Designing a nanobody against an Ancylostoma TBC domain protein

The target was a Rab-GAP TBC domain-containing protein from Ancylostoma.

Target sequence, possibly a single domain: MCRFTEIFPDCRKLAKLLDNKKSVPELESFMTLYCKKRNVDYKKDSGWIVVLEKILKFDLPPEHLFNVFFAFTTKYIPKETKENAQIYDLFRLLLQYHDPQISSHLDSLKYSPYCYASLWFSTILAGSVDDAVCKALWELYIEKGDPFLIFYMALVLVINARDQLLQVGLEHRESLGPRN

Starting nanobody, numbered sequentially like the target: DVQLVESGGGLVQPGGSLRLSCAASGRTISDYAMGWFRQAPGKAREFVVAIGWDGRTLDAVSLEGRFTISRDNAKNTVYLQINSLRPEDTAVYYCASIRYPSDPLAVILSPLDYWGQGTLVTVSS

This is the structural model for those sequences.
């Protein structure tokens, strides 16, 4: 049902977004070092490029960039974010507890938490909130050091949108009513 | 830069139909969720319909299925088909998009990064 792969920006797109302040080979070398240090293969569906783009906007000293990116992504991105990850079961339980009506409505739309929250978890909200909110949240992450903060922020995002969410449904068909 | 340009608005009679276009440049829009919104004079902008990267759609229930979104990837264009037009459909219609690929639900849950200038639809009895 939900797909979340192979459409994230790549290093070429990122270089253009940065007005070529970082070259494509430079960005690719950065991600290669990252993957080697983590002992993982590069994952196009990971959201790492999205996080990198956001961190680069914060004007960190260049000598700290890699270590900040490495520490931030390894501490605050859940280790498993694919469709069957336990984080989505946990989030659904939290949503059911705090707002059972919206939880039931999203179930009726056949949208699992993976469908609407996987980007939030895999990018630490970098792709899903404006830059000022993202910066404030990431500063709170650094201050508190709580890797579960994302669950509470995700709850707030869904619950704040409940009135809008309750007004949408799955596709309407022509058999639902007359045309004209 | 990503640009969205709506067209196709105009004056129509109640009961008529209209198709709006949203032509995009600067990116391939087939990879992203796209949505249509509308704003009547003096009212808040409201959600109409969205399509996800996989072609799945969501719409506002109050609009009773009269609004259909579709996409032509070869033309990098999204369409809004409006049927059984009513005077209350008079509004400026906007297309909008998210920077990252997602399902159509993200049109509601995330800030929209790109907006068109809008096209006016007037339904006059």

All structures and outcomes here were computed, and none was measured in the lab.

The first variant was R56P/D59Y, in the binder's CDR2. R56 had hydrogen-bonded to the backbone of target L109 and rested against target Y111, while D59 shared a backbone hydrogen bond with target G169. Relative to the starting design, the pair strengthened the predicted association and was kept. P56 only grazed the target, but Y59 retained the backbone bond and lay against target G169 and L170. The ring's added surface may have helped, though neither replacement was tested alone.

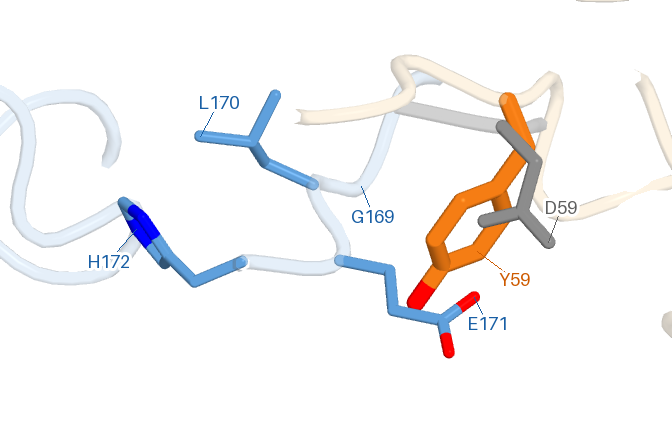
D59Y beside target G169, L170 and E171, with the old side chain gray, the new one orange and target residues blue. Only one of the repeated predictions is pictured each time, with dashes for its possible hydrogen bonds; the description keeps to bonds found in a majority of the models.

R99S replaced a CDR3 arginine that touched target L17 and formed a salt bridge with target E53, close to the target's positive K57. The predicted effect on affinity was severely detrimental, so R99 stayed. The serine merely brushed target G127, the binder shifted, and its Y100 lost contact with target V50 and the hydrogen bond to E53. So small a side chain may have left the neighboring tyrosine poorly supported.

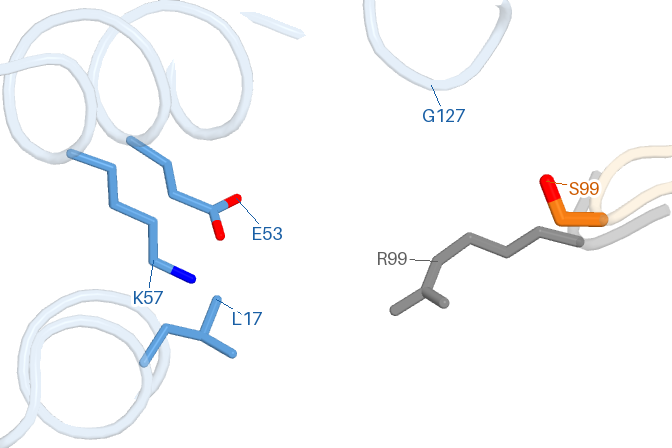
R99S with target L17, E53, K57 and G127.

S110Y/P111Y changed two CDR3 residues, the serine lying against target S128 and the proline against target V129 and D130. After these replacements the binder was expected to bind tighter, making it the best design so far. Y110 reached target Y116, L119 and W120 as well as S128, and hydrogen-bonded to the Y116 backbone. Binder Y111 kept the proline's contacts and added a backbone hydrogen bond with target S128. Either could have contributed, since one ring covered a hydrophobic patch and removing proline freed a backbone NH.

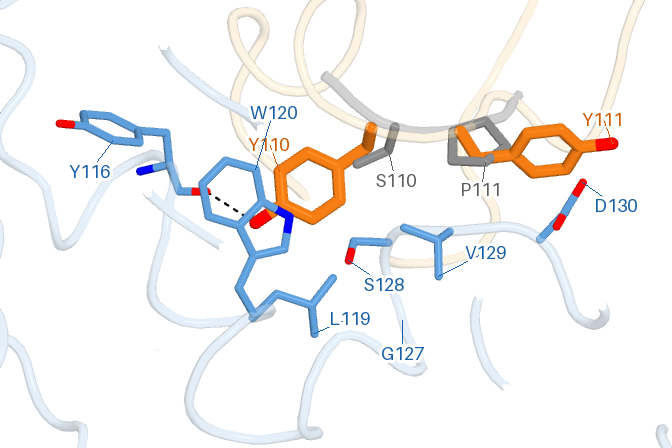
S110Y/P111Y with target Y116, L119, W120 and S128 through D130.

R99I again removed the arginine's salt bridge to target E53, along with its charge near target K57. In the model, this variant looked neither better nor worse than the best design so far and was set aside. I99 only skimmed target I7, yet binder Y100 kept its bond to E53. The salt bridge therefore seemed dispensable here. Isoleucine's bulk may have supported the loop better than serine, although the newly added tyrosines could also have cushioned the change.

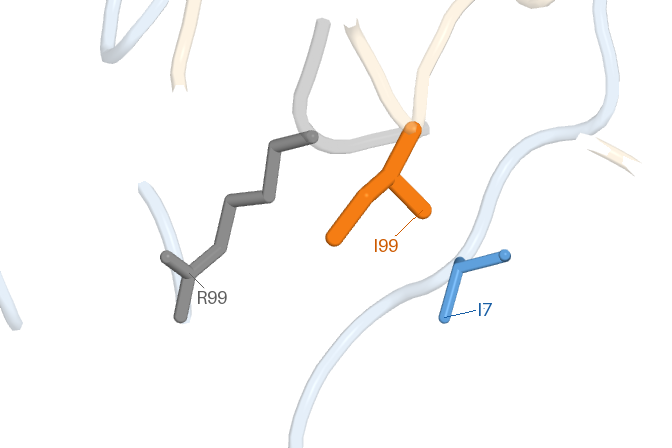
R99I near target I7, with the old binder laid onto the new pose.

D103R/L105I altered two CDR3 residues that touched target Y111, with the leucine also reaching target Y116 and L165. Compared with the best design so far, the predicted association was essentially unchanged, and the pair was not kept. R103 lay against target C115, while I105 held target Y111 and L165 but lost Y116. Isoleucine probably preserved enough of the hydrophobic contact.

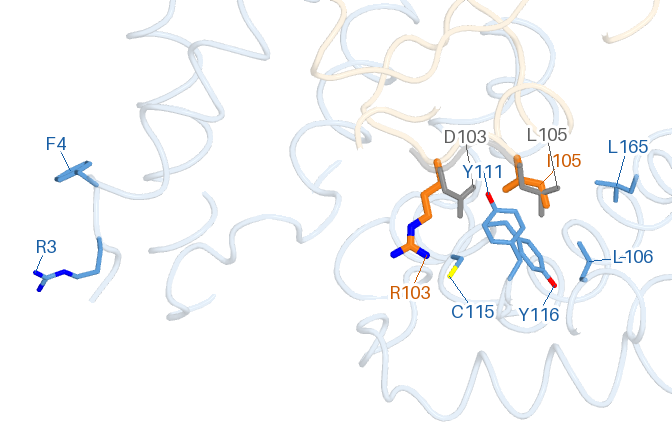
D103R/L105I with target Y111, C115, Y116 and L165.

G55Y put a ring on a CDR2 glycine that had only faint contact with target H172, R173 and E174. No real effect on affinity was expected, and the glycine stayed. Y55 met target M1 and Y111 and hydrogen-bonded to the backbones of target L109 and K110. The contacts did not explain why these additions brought no gain.

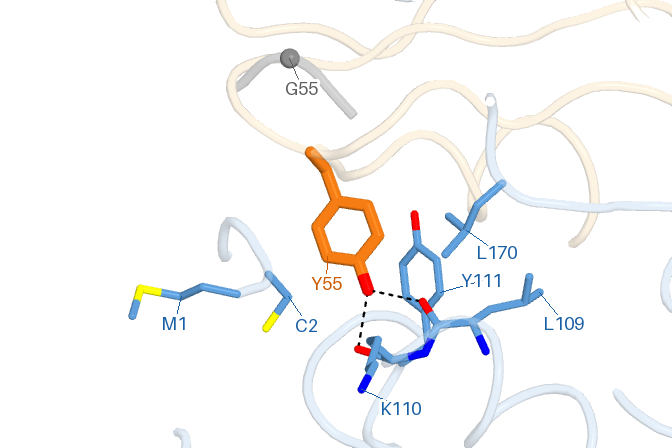
G55Y with target M1, L109, K110 and Y111, the old binder laid onto the new pose.

S30R changed a CDR1 serine that had no lasting contact with the target. Afterward the binder was predicted to bind as before, and the replacement was dropped. The arginine found no stable partner either, presumably because it lay outside the interface.

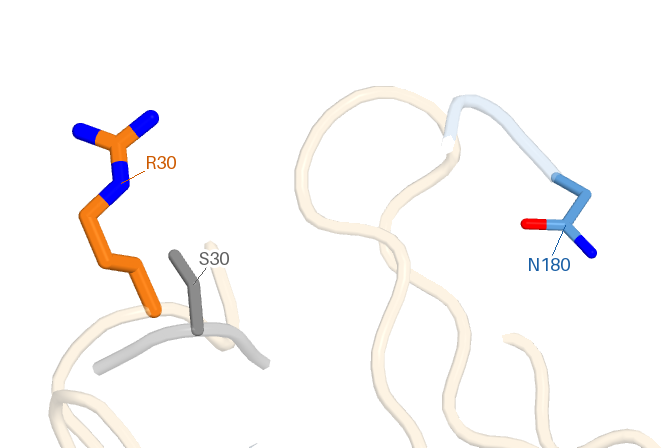
S30R with target N180.

I108P replaced a CDR3 isoleucine nestled against target Q164, L165 and V168. The modelled variant looked like a worse binder than the best design so far and was discarded. P108 touched only Q164. Losing the two hydrophobic partners was a likely cause, and proline may also have strained the loop.

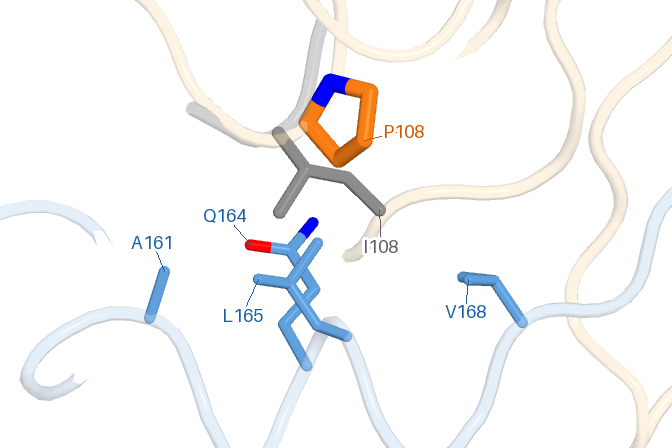
I108P with target A161, Q164, L165 and V168.

P56F enlarged the CDR2 proline, which sat at the fringe of target L170, E171 and H172. Relative to the best design so far, it did not appreciably alter the computed association, so P56 remained. The phenylalanine settled against L170 and H172, suggesting that extra contact at this edge was worth little.

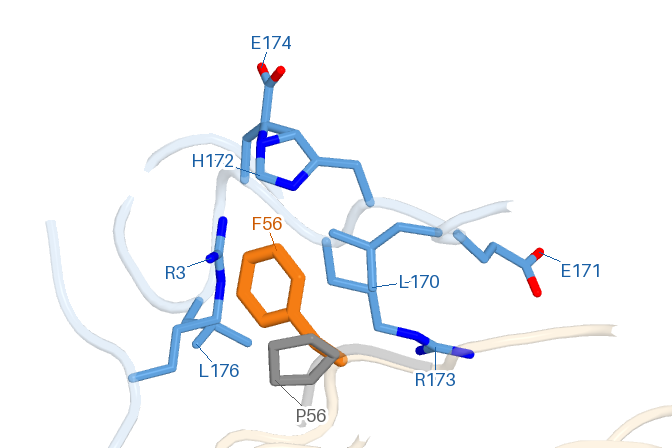
P56F with target L170, E171, H172 and R173.

Y100P/I108T changed two separate parts of CDR3. Y100 had touched target P9, V50, L119 and G127 and hydrogen-bonded to target E53, while I108 leaned on target Q164, L165 and V168. The expected effect on affinity was strongly detrimental, and the pair was rejected. The variant could not be placed reliably on the target, leaving no new contacts to interpret. Removing two substantial side chains probably cost too much, but their shares could not be separated.

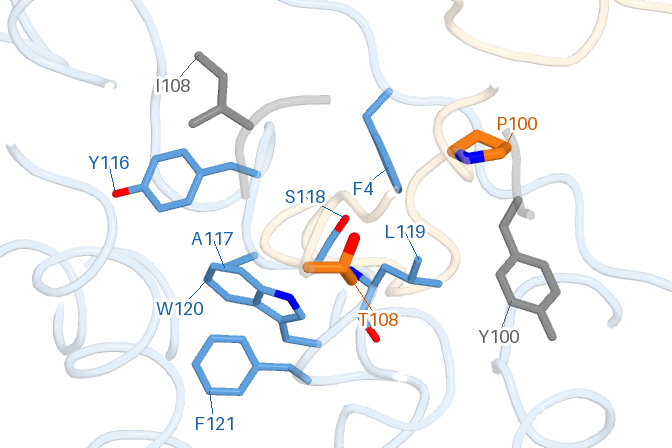
Y100P/I108T laid onto the earlier design's pose, with target F4 and Y116 through F121.

D103M/Y110L replaced the aspartate beside target Y111 and the tyrosine covering target Y116, L119, W120 and S128. After this change the binder was predicted to bind far more loosely, and it was not pursued. No trustworthy binding arrangement emerged. Leucine lacks tyrosine's ring and hydroxyl, and position 103 had tolerated arginine in another pair, so suspicion fell on Y110L, though methionine could not be cleared.

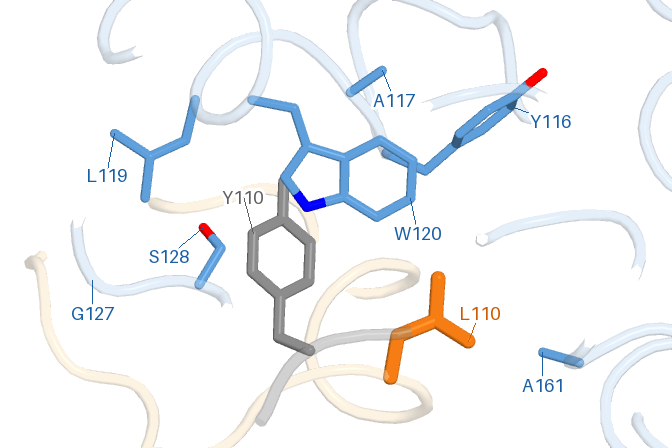
Y110L with target Y116, L119, W120 and S128.

Y100Q/L105Q put glutamine in place of both the tyrosine bonded to target E53 and the leucine among target Y111, Y116 and L165. In the prediction, this variant looked much worse than the best design so far and was abandoned. Its position on the target was uncertain. Polar amides are costly to bury, which may have hurt at either largely hydrophobic site.

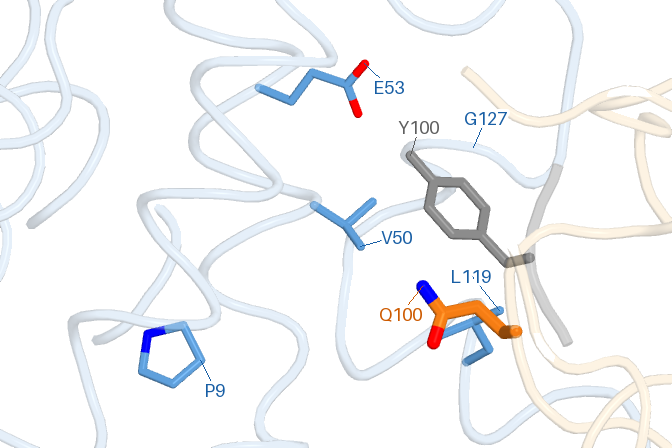
Y100Q with target P9, V50, E53, L119 and G127.

P101S/Y111H changed the CDR3 proline touching target I7 and the binder's tyrosine alongside target S128, V129 and D130. Against the best design so far, the modelled association was about the same, and neither replacement was kept. S101 touched target F4, and its neighbors Y100 and S102 gained backbone hydrogen bonds with target I7 and T5. H111 preserved the tyrosine's contacts, including the backbone bond to S128, suggesting that this position did not specifically need tyrosine.

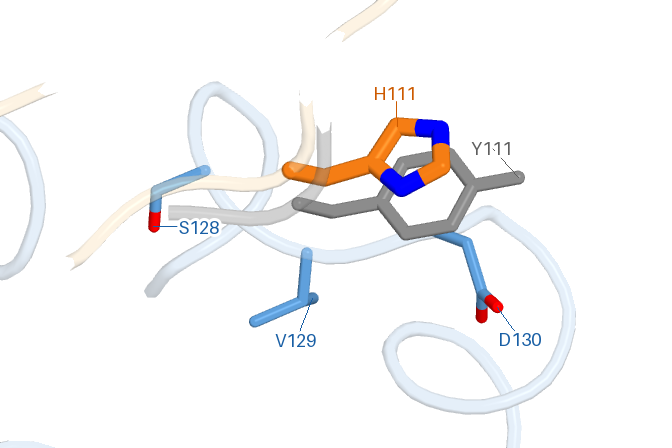
Binder Y111H with target S128, V129 and D130.

D54E/Y59F made two replacements in CDR2, where D54 formed a salt bridge with target R3 and Y59 ran along target G169, L170 and E171. The predicted effect on affinity was negligible, so the design stayed as it was. E54 kept the salt bridge, and F59 kept those contacts and the backbone bond to G169. The tyrosine's hydroxyl appeared to add little.

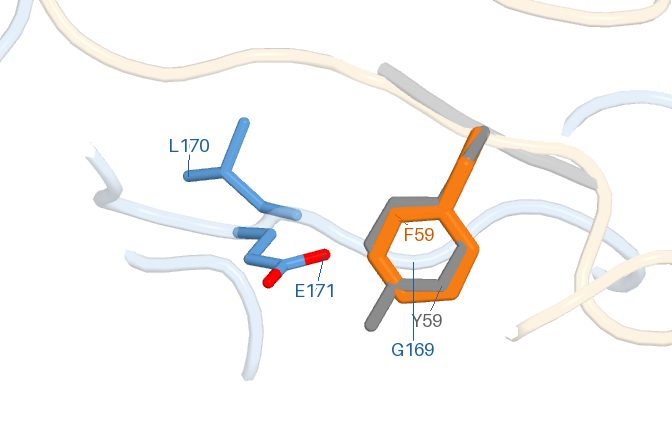
Y59F with target G169, L170 and E171.

P101G removed the CDR3 proline ring that rested on target I7. With this replacement the binder was predicted to bind tighter, and it became the best design so far. The G101 backbone hydrogen-bonded to target E6, while binder S102 gained a hydrogen bond to the backbone of target T5 and binder D103 gained one to target Y111. Glycine's flexibility and free NH probably let CDR3 fit the target's N-terminal loop more closely.

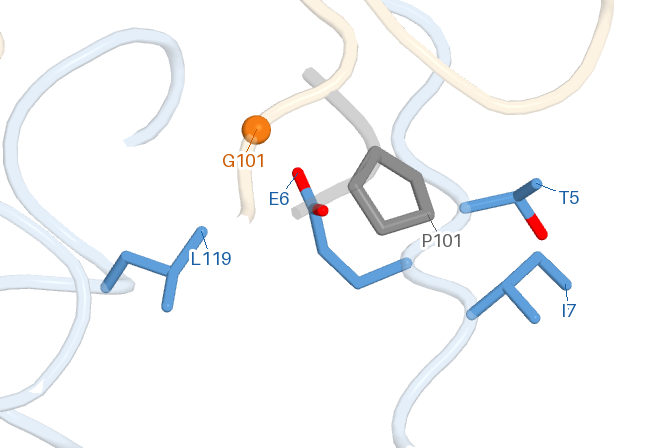
P101G with target T5, E6, I7 and L119.

Y100V/L109W shrank one CDR3 side chain and enlarged another. Y100 had touched target F8, P9, V50 and G127 and bonded to target E53, while binder L109 sat against target Y116, W120 and L165. The computed variant looked like a far worse binder than the best design so far and was discarded. V100 touched only target L119, and binder G101 lost its bond to target E6. W109 kept the leucine's partners and added target L157, V158 and A161. Losing Y100 plausibly outweighed those gains, although tryptophan may also have crowded its site.

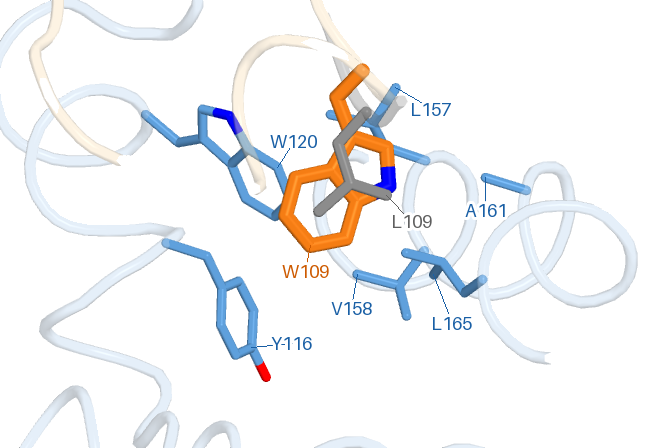
Binder L109W with target Y116, W120, L157, V158, A161 and L165.

The best design overall carried R56P/D59Y/P101G/S110Y/P111Y. It was predicted to bind far better than the starting nanobody, with a confidently modelled interface.

Final sequence: DVQLVESGGGLVQPGGSLRLSCAASGRTISDYAMGWFRQAPGKAREFVVAIGWDGPTLYAVSLEGRFTISRDNAKNTVYLQINSLRPEDTAVYYCASIRYGSDPLAVILYYLDYWGQGTLVTVSS

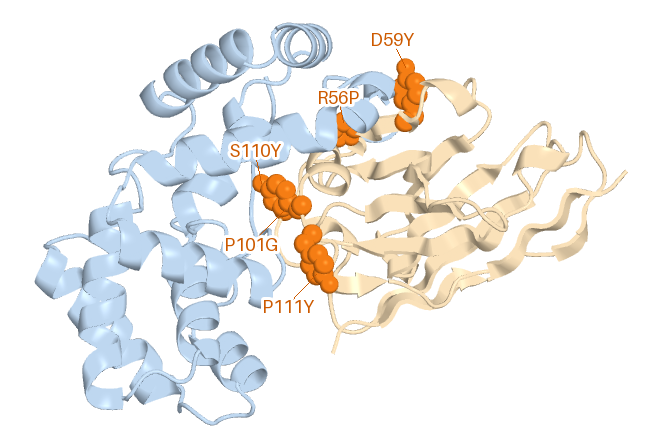
The final complex, with the target pale blue, the binder pale orange and side chains that differ from the start as orange spheres.

For this target, the predictions favored a CDR3 that laid hydrophobic side chains against the target's helices. Binder L105, I108 and L109 gathered around target L165, a tyrosine at 110 covered target Y116, L119 and W120, and Y100 joined nonpolar contacts to a hydrogen bond with target E53. They also favored backbone hydrogen bonding, with glycine at binder position 101, a residue such as tyrosine or histidine at 111, and an aromatic residue at 59 paired with the target strand at G169. Binder position 99 accepted arginine or isoleucine, while larger side chains at 30, 55 and 56 bought nothing.

The predictions argued against serine at binder position 99 and proline at 108. They also cautioned against giving up binder Y100 or Y110, since every variant that did so fared far worse, though always with a second replacement present.